Student: How can a nanobody grip a site on a phage envelope protein where aromatic and aliphatic side chains lie among glutamates, whose charges are costly to bury?

The target is: MFTLEQIKQAYDKVKTETDFAIYIQELIDLGIHGYDTFITDGRVVYYGDTDHEVSTAKKYEQLSVAATANKERFIESLVMHEGGQTDYYTFCQQASQSGIAKCRIDIIEMTSTYLTPEGDPIVIEKIPV

The starting nanobody is: EVQLLESGGGEVQPGGSLRLSCAASGFTFSNYLMSWYRQAPGKQREWVSTIKGDGSTAYAESVKGRFTISRDNAKNTLYLQMSSLRAEDTAVYYCATIFSFFGFGDPGRPTYWGQGTLVTVKP

Predicted complex (target, then binder):
Amino acid sequence: MFTLEQIKQAYDKVKTETDFAIYIQELIDLGIHGYDTFITDGRVVYYGDTDHEVSTAKKYEQLSVAATANKERFIESLVMHEGGQTDYYTFCQQASQSGIAKCRIDIIEMTSTYLTPEGDPIVIEKIPV
Amino acid sequence: EVQLLESGGGEVQPGGSLRLSCAASGFTFSNYLMSWYRQAPGKQREWVSTIKGDGSTAYAESVKGRFTISRDNAKNTLYLQMSSLRAEDTAVYYCATIFSFFGFGDPGRPTYWGQGTLVTVKP
Repeated sequence: MFTLEQIKQAYDKVKTETDFAIYIQELIDLGIHGYDTFITDGRVVYYGDTDHEVSTAKKYEQLSVAATANKERFIESLVMHEGGQTDYYTFCQQASQSGIAKCRIDIIEMTSTYLTPEGDPIVIEKIPV
Repeated sequence: EVQLLESGGGEVQPGGSLRLSCAASGFTFSNYLMSWYRQAPGKQREWVSTIKGDGSTAYAESVKGRFTISRDNAKNTLYLQMSSLRAEDTAVYYCATIFSFFGFGDPGRPTYWGQGTLVTVKP
């Protein structure tokens, strides 16, 4: 069964933005099928085929999520963040205010999906390999 | 290796228009977001606009409604259509990209930069 230490060792090998595909392959080799990054508190939960999951610690106090999703506002926040204009915590505040609770990375399908607390997908992106 | 080359700068009158281009090579252009930045004399470099591979955009408040970012993924080319130019838009304009992915860490500052193209709006 995979552990947070093994995941951390794989993550620590990533030195550049182009190393992400290598990291994904190492997670696959560990039996990981994906992970959820929680906008609400910054924890990451890794999962695979079985009921086995591992979770990091929370990084900040839980953010409230807006009851109604706003896709257009969220996309603007996402583009600004990915373009380097906001730090991660500021992005999480903006995302939660736009109704987003988590991002699911599916490394079998190579997608990232931004989801409401109810699990409704708001934005789906392909992961470049 | 990643290369970014801007062109299209020049002198214009206030209220005029220019279209900047950035030719990109050395990476799969359509997979990555592209940005424009500018640096006025004596000022820090400031963000202007970003466009993702899927066409989603964001703009700095100072240029919203006047500038339009676009891309042609078949030609590996980034564009900035500038309209209603003002003296304060005078700057060297740079194209840039960052390879960060959300959920993997903070994106940081752009990793690759072009050499810049000068835009001068006459006073």

Tutor: It has to cover the nonpolar surface while leaving those charges a partner or access to water. Every structure and binding effect here is computed, and none has been tested experimentally. Numbering runs sequentially along each chain, following no antibody scheme.

Student: The first step puts valine in place of Ala58, in the binder's CDR2. What happens?

Tutor: Predicted affinity is much lower. Ala58 rests against target Val79, and with valine the model finds no reliable binding arrangement. A branched side chain may crowd this spot.

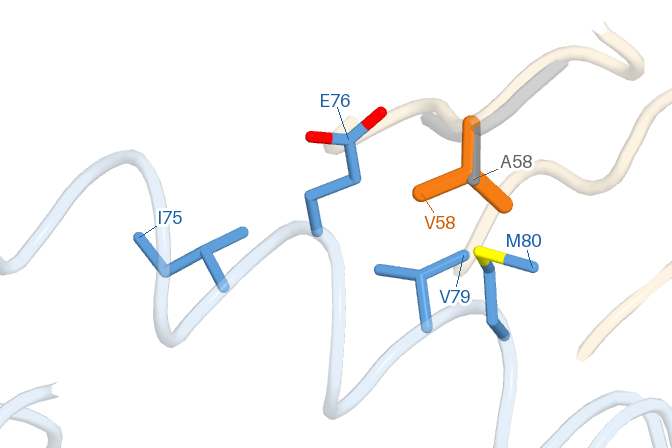
Valine (orange) in place of Ala58 (gray), with target Glu76, Val79 and Met80 in blue. Only one of the repeated predictions is pictured each time, with dashes for its possible hydrogen bonds; only those that persist from model to model count as bonds in the text.

Student: What about tyrosine in place of Pro107, in CDR3?

Tutor: That is a large predicted loss. Proline lies against target His81 and Glu82, whereas tyrosine finds no lasting partner. Proline's backbone constraint may matter too.

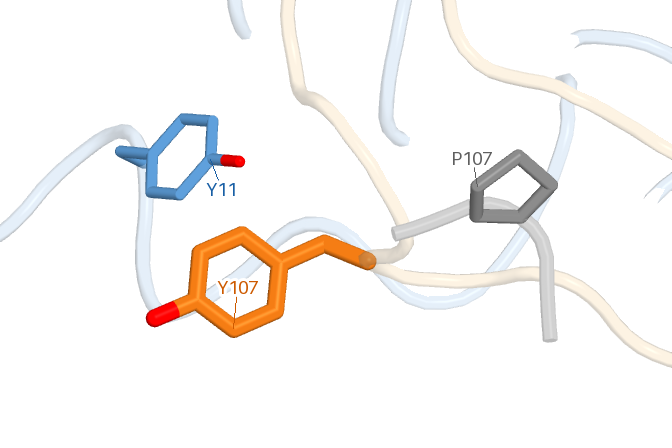
Tyrosine in place of Pro107, with target Tyr11.

Student: And valine in place of Phe101, in the same loop?

Tutor: It is predicted to bind far more weakly. The ring meets target Phe20, but the valine variant cannot be placed with confidence. Valine perhaps lacks the reach for that aromatic surface.

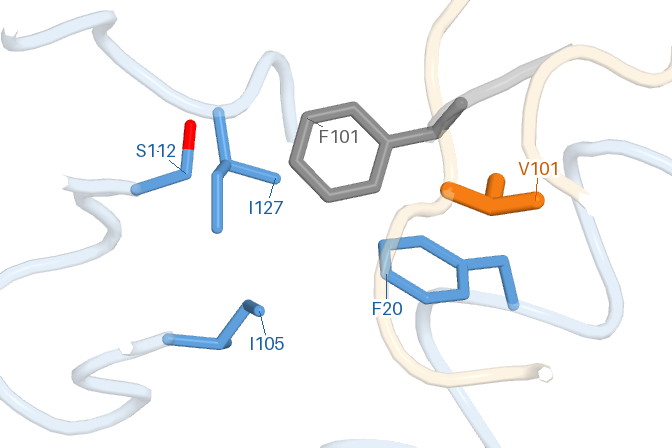
Valine in place of Phe101, with target Phe20, Ile105 and Ile127.

Student: How does asparagine in place of Thr50 fare in CDR2?

Tutor: It comes out far behind in the prediction. Threonine touches target Val79, while asparagine leaves the docking uncertain. A polar amide probably suits that valine less than threonine's methyl group does.

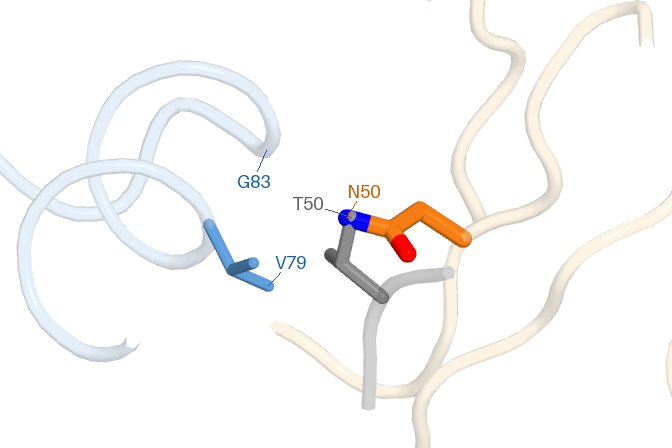
Asparagine in place of Thr50, with target Val79 and Gly83.

Student: What does tyrosine in place of Phe102 do in CDR3?

Tutor: It is predicted to diminish binding sharply. Phenylalanine nestles among target Tyr88, Phe91 and Tyr114, and no convincing complex emerges with tyrosine. The added hydroxyl may be hard to accommodate among those rings.

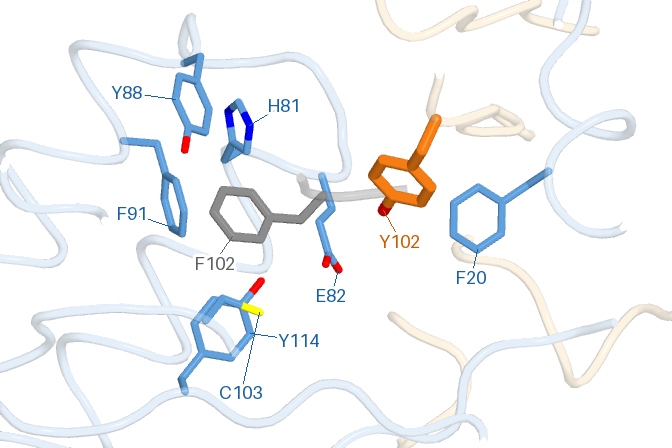
Tyrosine in place of Phe102, with target Tyr88, Phe91 and Tyr114.

Student: And proline in place of Gly105, further along CDR3?

Tutor: Predicted affinity is higher. Glycine only grazes target Tyr11, whereas proline presses against Tyr11 and Tyr88. Its ring plausibly offers those aromatics a nonpolar face while stiffening the loop. The change enters the parent sequence, the best design so far, on which each step builds.

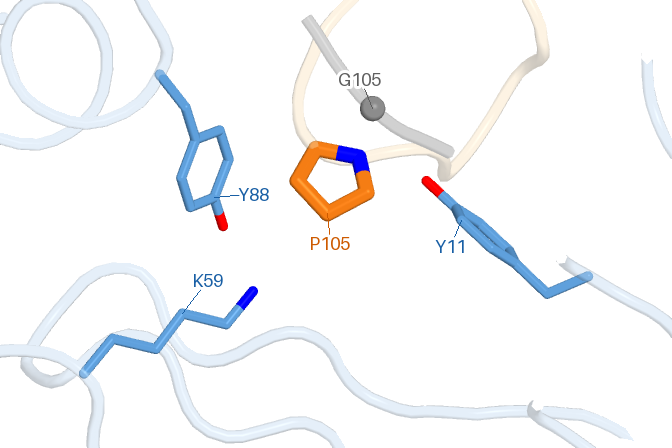
Proline in place of Gly105, with target Tyr11 and Tyr88.

Student: What follows from serine in place of Phe102?

Tutor: Predicted affinity is about the same. In this parent, Phe102 lies on target Ile127 and Pro128, with a backbone hydrogen bond to Tyr35. Serine instead meets target Tyr114, and its backbone bonds to Glu82, perhaps an even trade. The parent keeps phenylalanine.

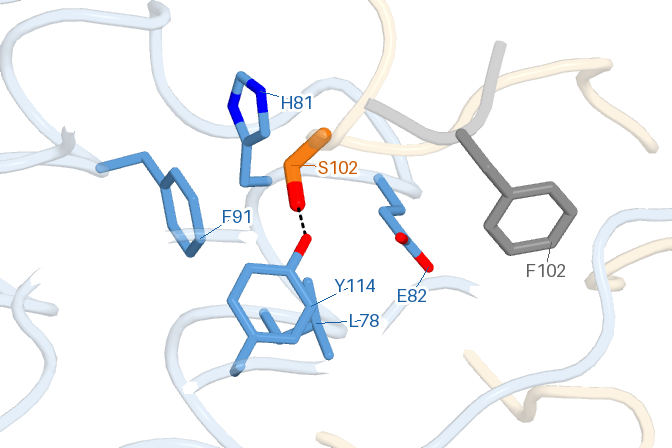
Serine in place of Phe102, with target Glu82 and Tyr114.

Student: And proline in place of Phe102?

Tutor: It comes out level in the prediction and is not kept. Proline gives up phenylalanine's contacts for one with target Ser112. New packing elsewhere, including binder Tyr32 on target Pro128, may compensate.

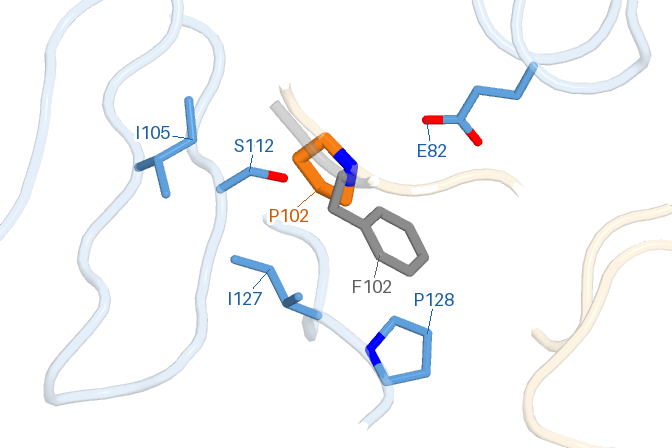
Proline in place of Phe102, with target Ser112, Ile127 and Pro128.

Student: Back in CDR2, what about valine in place of Lys52?

Tutor: The predicted loss is large. Lysine lies along target Val79 and forms salt bridges with Glu82 and Glu125. Valine touches target Ile75 and Glu125 in a shifted complex, where binder Tyr37 loses its hydrogen bond to target Gln85. Removing the glutamates' positive partner is a likely cause.

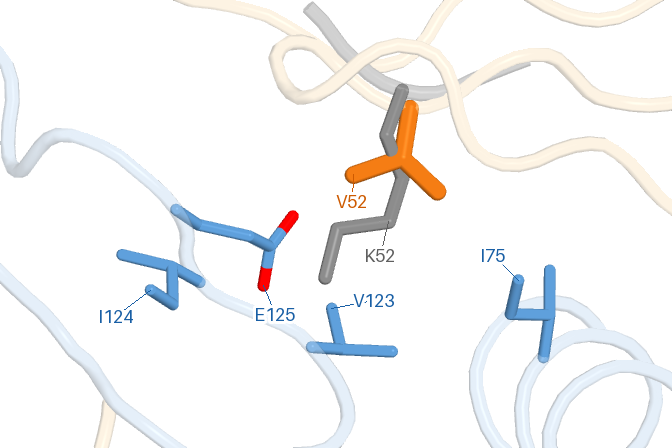
Valine in place of Lys52, with target Ile75 and Glu125.

Student: How does tyrosine in place of Pro107 fare now that the parent carries Pro105?

Tutor: It is again predicted to bind much more weakly. Pro107 still sits against target His81 and Glu82 in the parent, while the variant has no dependable placement.

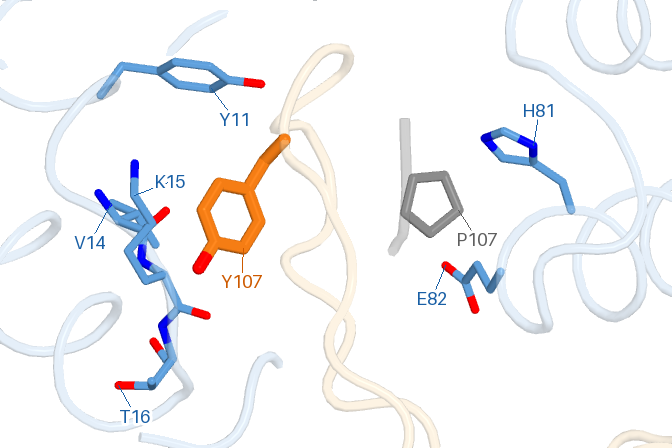
Tyrosine in place of Pro107, with target Lys15, His81 and Glu82.

Student: What about serine in place of Phe101?

Tutor: Predicted affinity is lower. Phenylalanine spans target Val14, Lys15, Thr16 and Phe20, but serine merely brushes Phe20. Together with the valine result, this suggests that the position needs a large nonpolar side chain.

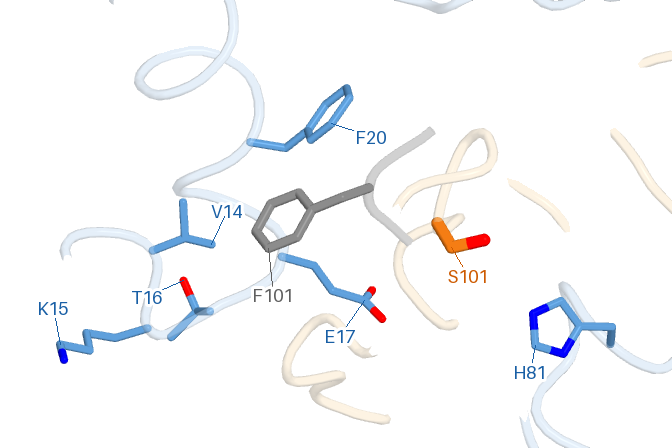
Serine in place of Phe101, with target Val14, Lys15, Thr16 and Phe20.

Student: And tryptophan in place of Ala58?

Tutor: That brings a large predicted loss. Alanine fits against target Val79, whereas tryptophan yields no trustworthy complex. Both larger replacements point to limited room here.

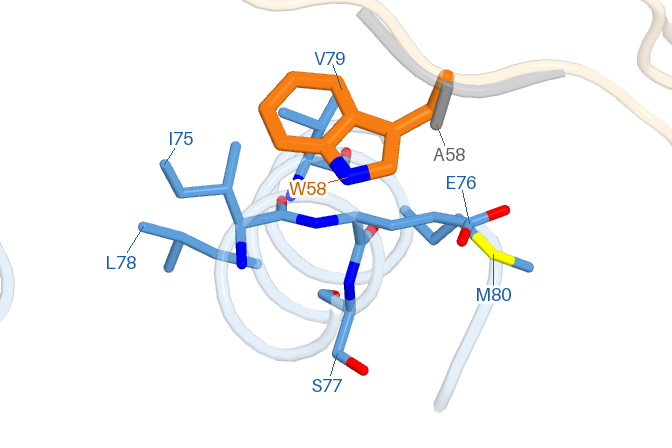
Tryptophan in place of Ala58, with target Glu76, Val79 and Met80.

Student: What does leucine in place of Ser56 do, also in CDR2?

Tutor: It is predicted to boost binding. Serine scarcely reaches target Ile75 and Val79, while leucine settles onto Ile75, probably covering more hydrophobic surface. Leu56 joins Pro105 in the parent sequence.

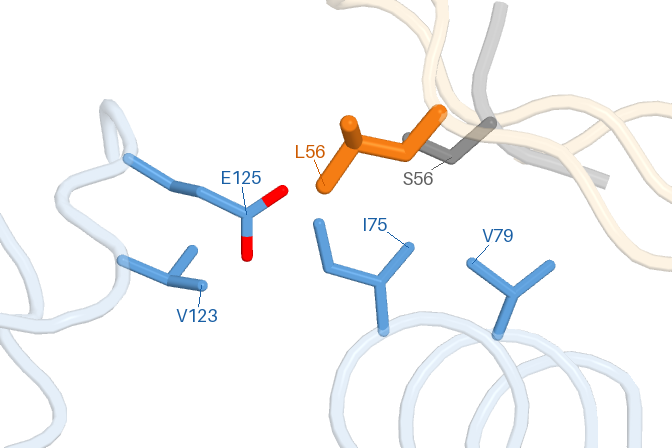
Leucine in place of Ser56, with target Ile75 and Val79.

Student: On that parent, what comes of serine in place of Phe102?

Tutor: Predicted binding is essentially unchanged, so phenylalanine stays. Its packing against target Ser112, Ile127 and Pro128 gives way to serine's hydrogen bonds with Glu82 and Tyr114, which may offset the missing ring.

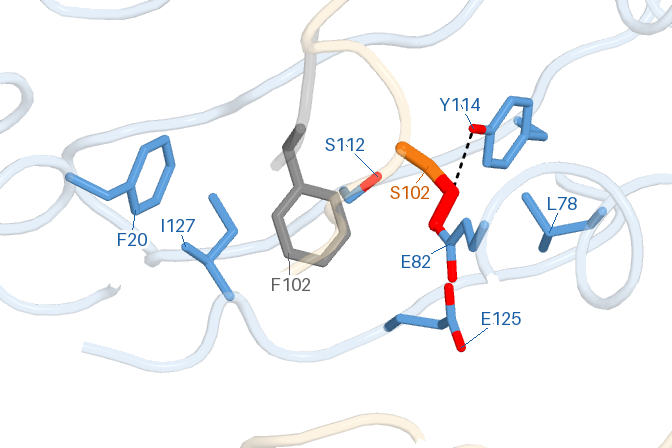
Serine in place of Phe102, with target Glu82, Ser112, Tyr114 and Ile127.

Student: And aspartate in place of Pro107?

Tutor: It comes out behind in the prediction. Neither residue holds a consistent target contact here, so direct contacts don't explain the loss. A role for proline in shaping CDR3 would fit both this and the tyrosine results.

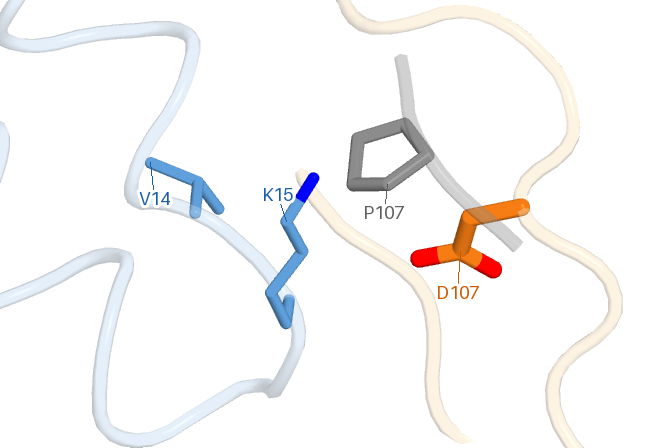
Aspartate in place of Pro107, with target Val14 and Lys15.

Student: In CDR1, what about alanine in place of Leu33?

Tutor: The variant is predicted to bind more tightly, and Ala33 is carried forward. Both residues touch target Glu82, but the binder repositions. Its Tyr32 gains contact with target Phe20, and its Thr50 with target Gly83, while its Ile98 and Phe102 lose some packing. The smaller side chain may allow a better overall fit.

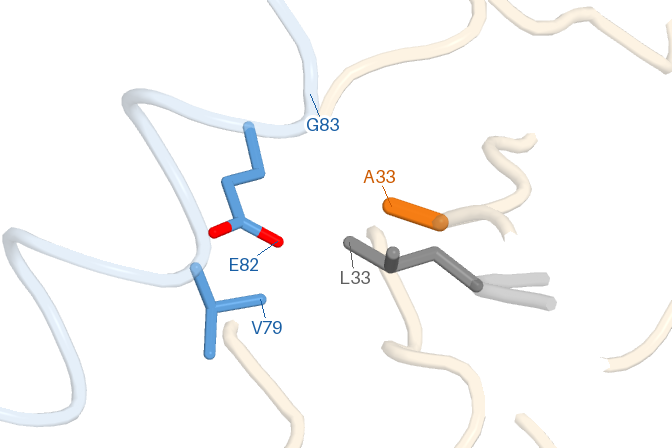
Alanine in place of Leu33, with target Val79, Glu82 and Gly83.

Student: What happens with glycine in place of Pro105 in this parent?

Tutor: Predicted affinity is far lower, so proline stays. It now lies against target Tyr11, Val14 and Tyr23, whereas glycine holds no stable contact. The binder also moves, and its Tyr37 loses the hydrogen bond to target Gln85. Both packing and loop stiffness plausibly contribute.

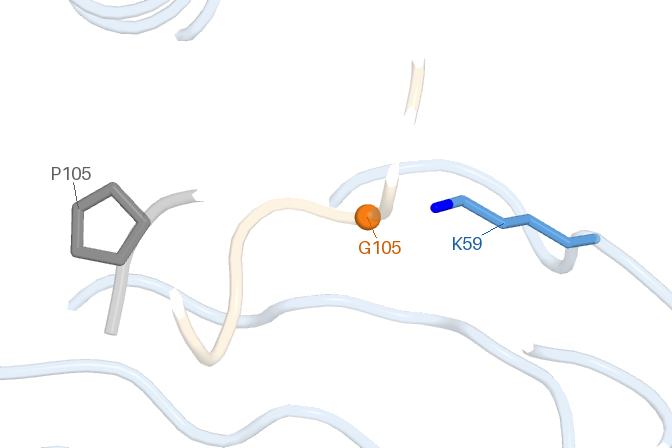
Glycine in place of Pro105, with target Lys59.

Student: Which design ranks highest overall?

Tutor: The one combining Ala33, Leu56 and Pro105. It comes out far ahead of the start in the prediction, with a confidently modeled interface.

Its sequence is: EVQLLESGGGEVQPGGSLRLSCAASGFTFSNYAMSWYRQAPGKQREWVSTIKGDGLTAYAESVKGRFTISRDNAKNTLYLQMSSLRAEDTAVYYCATIFSFFGFPDPGRPTYWGQGTLVTVKP

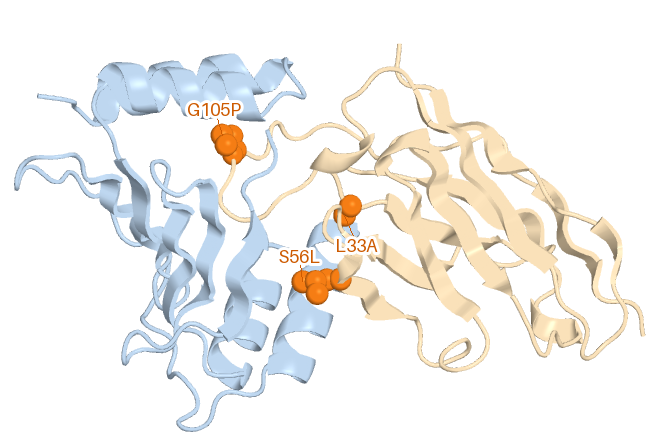
The final complex, with the target pale blue, the binder pale orange and the side chains that differ from the start as orange spheres.

Student: So what does this target want from a binder?

Tutor: The predictions favor a CDR3 rich in nonpolar rings. Binder Phe101 and Phe104 cover target Phe20 and Pro128, though no step tests Phe104. Proline is preferred at binder position 105, against target Tyr11, Val14 and Tyr23, and at 107, possibly for loop shape. Position 102 accepts phenylalanine, serine or proline in parents carrying Pro105.

Along the target helix bearing Ile75, Val79 and Glu82, they favor a hydrophobic leucine at binder position 56, threonine at 50 and small alanines at 33 and 58. Binder Lys52 supplies the positive charge for target Glu82 and Glu125. The framework's Tyr37, Trp47 and Lys64, never varied here, add modeled contacts with target Gln85, Met80 and Glu76, respectively.

The predictions argue against adding bulk at binder position 58, putting asparagine at 50 or tyrosine at 102, removing the charge at 52, shrinking 101, or replacing the prolines at 105 and 107.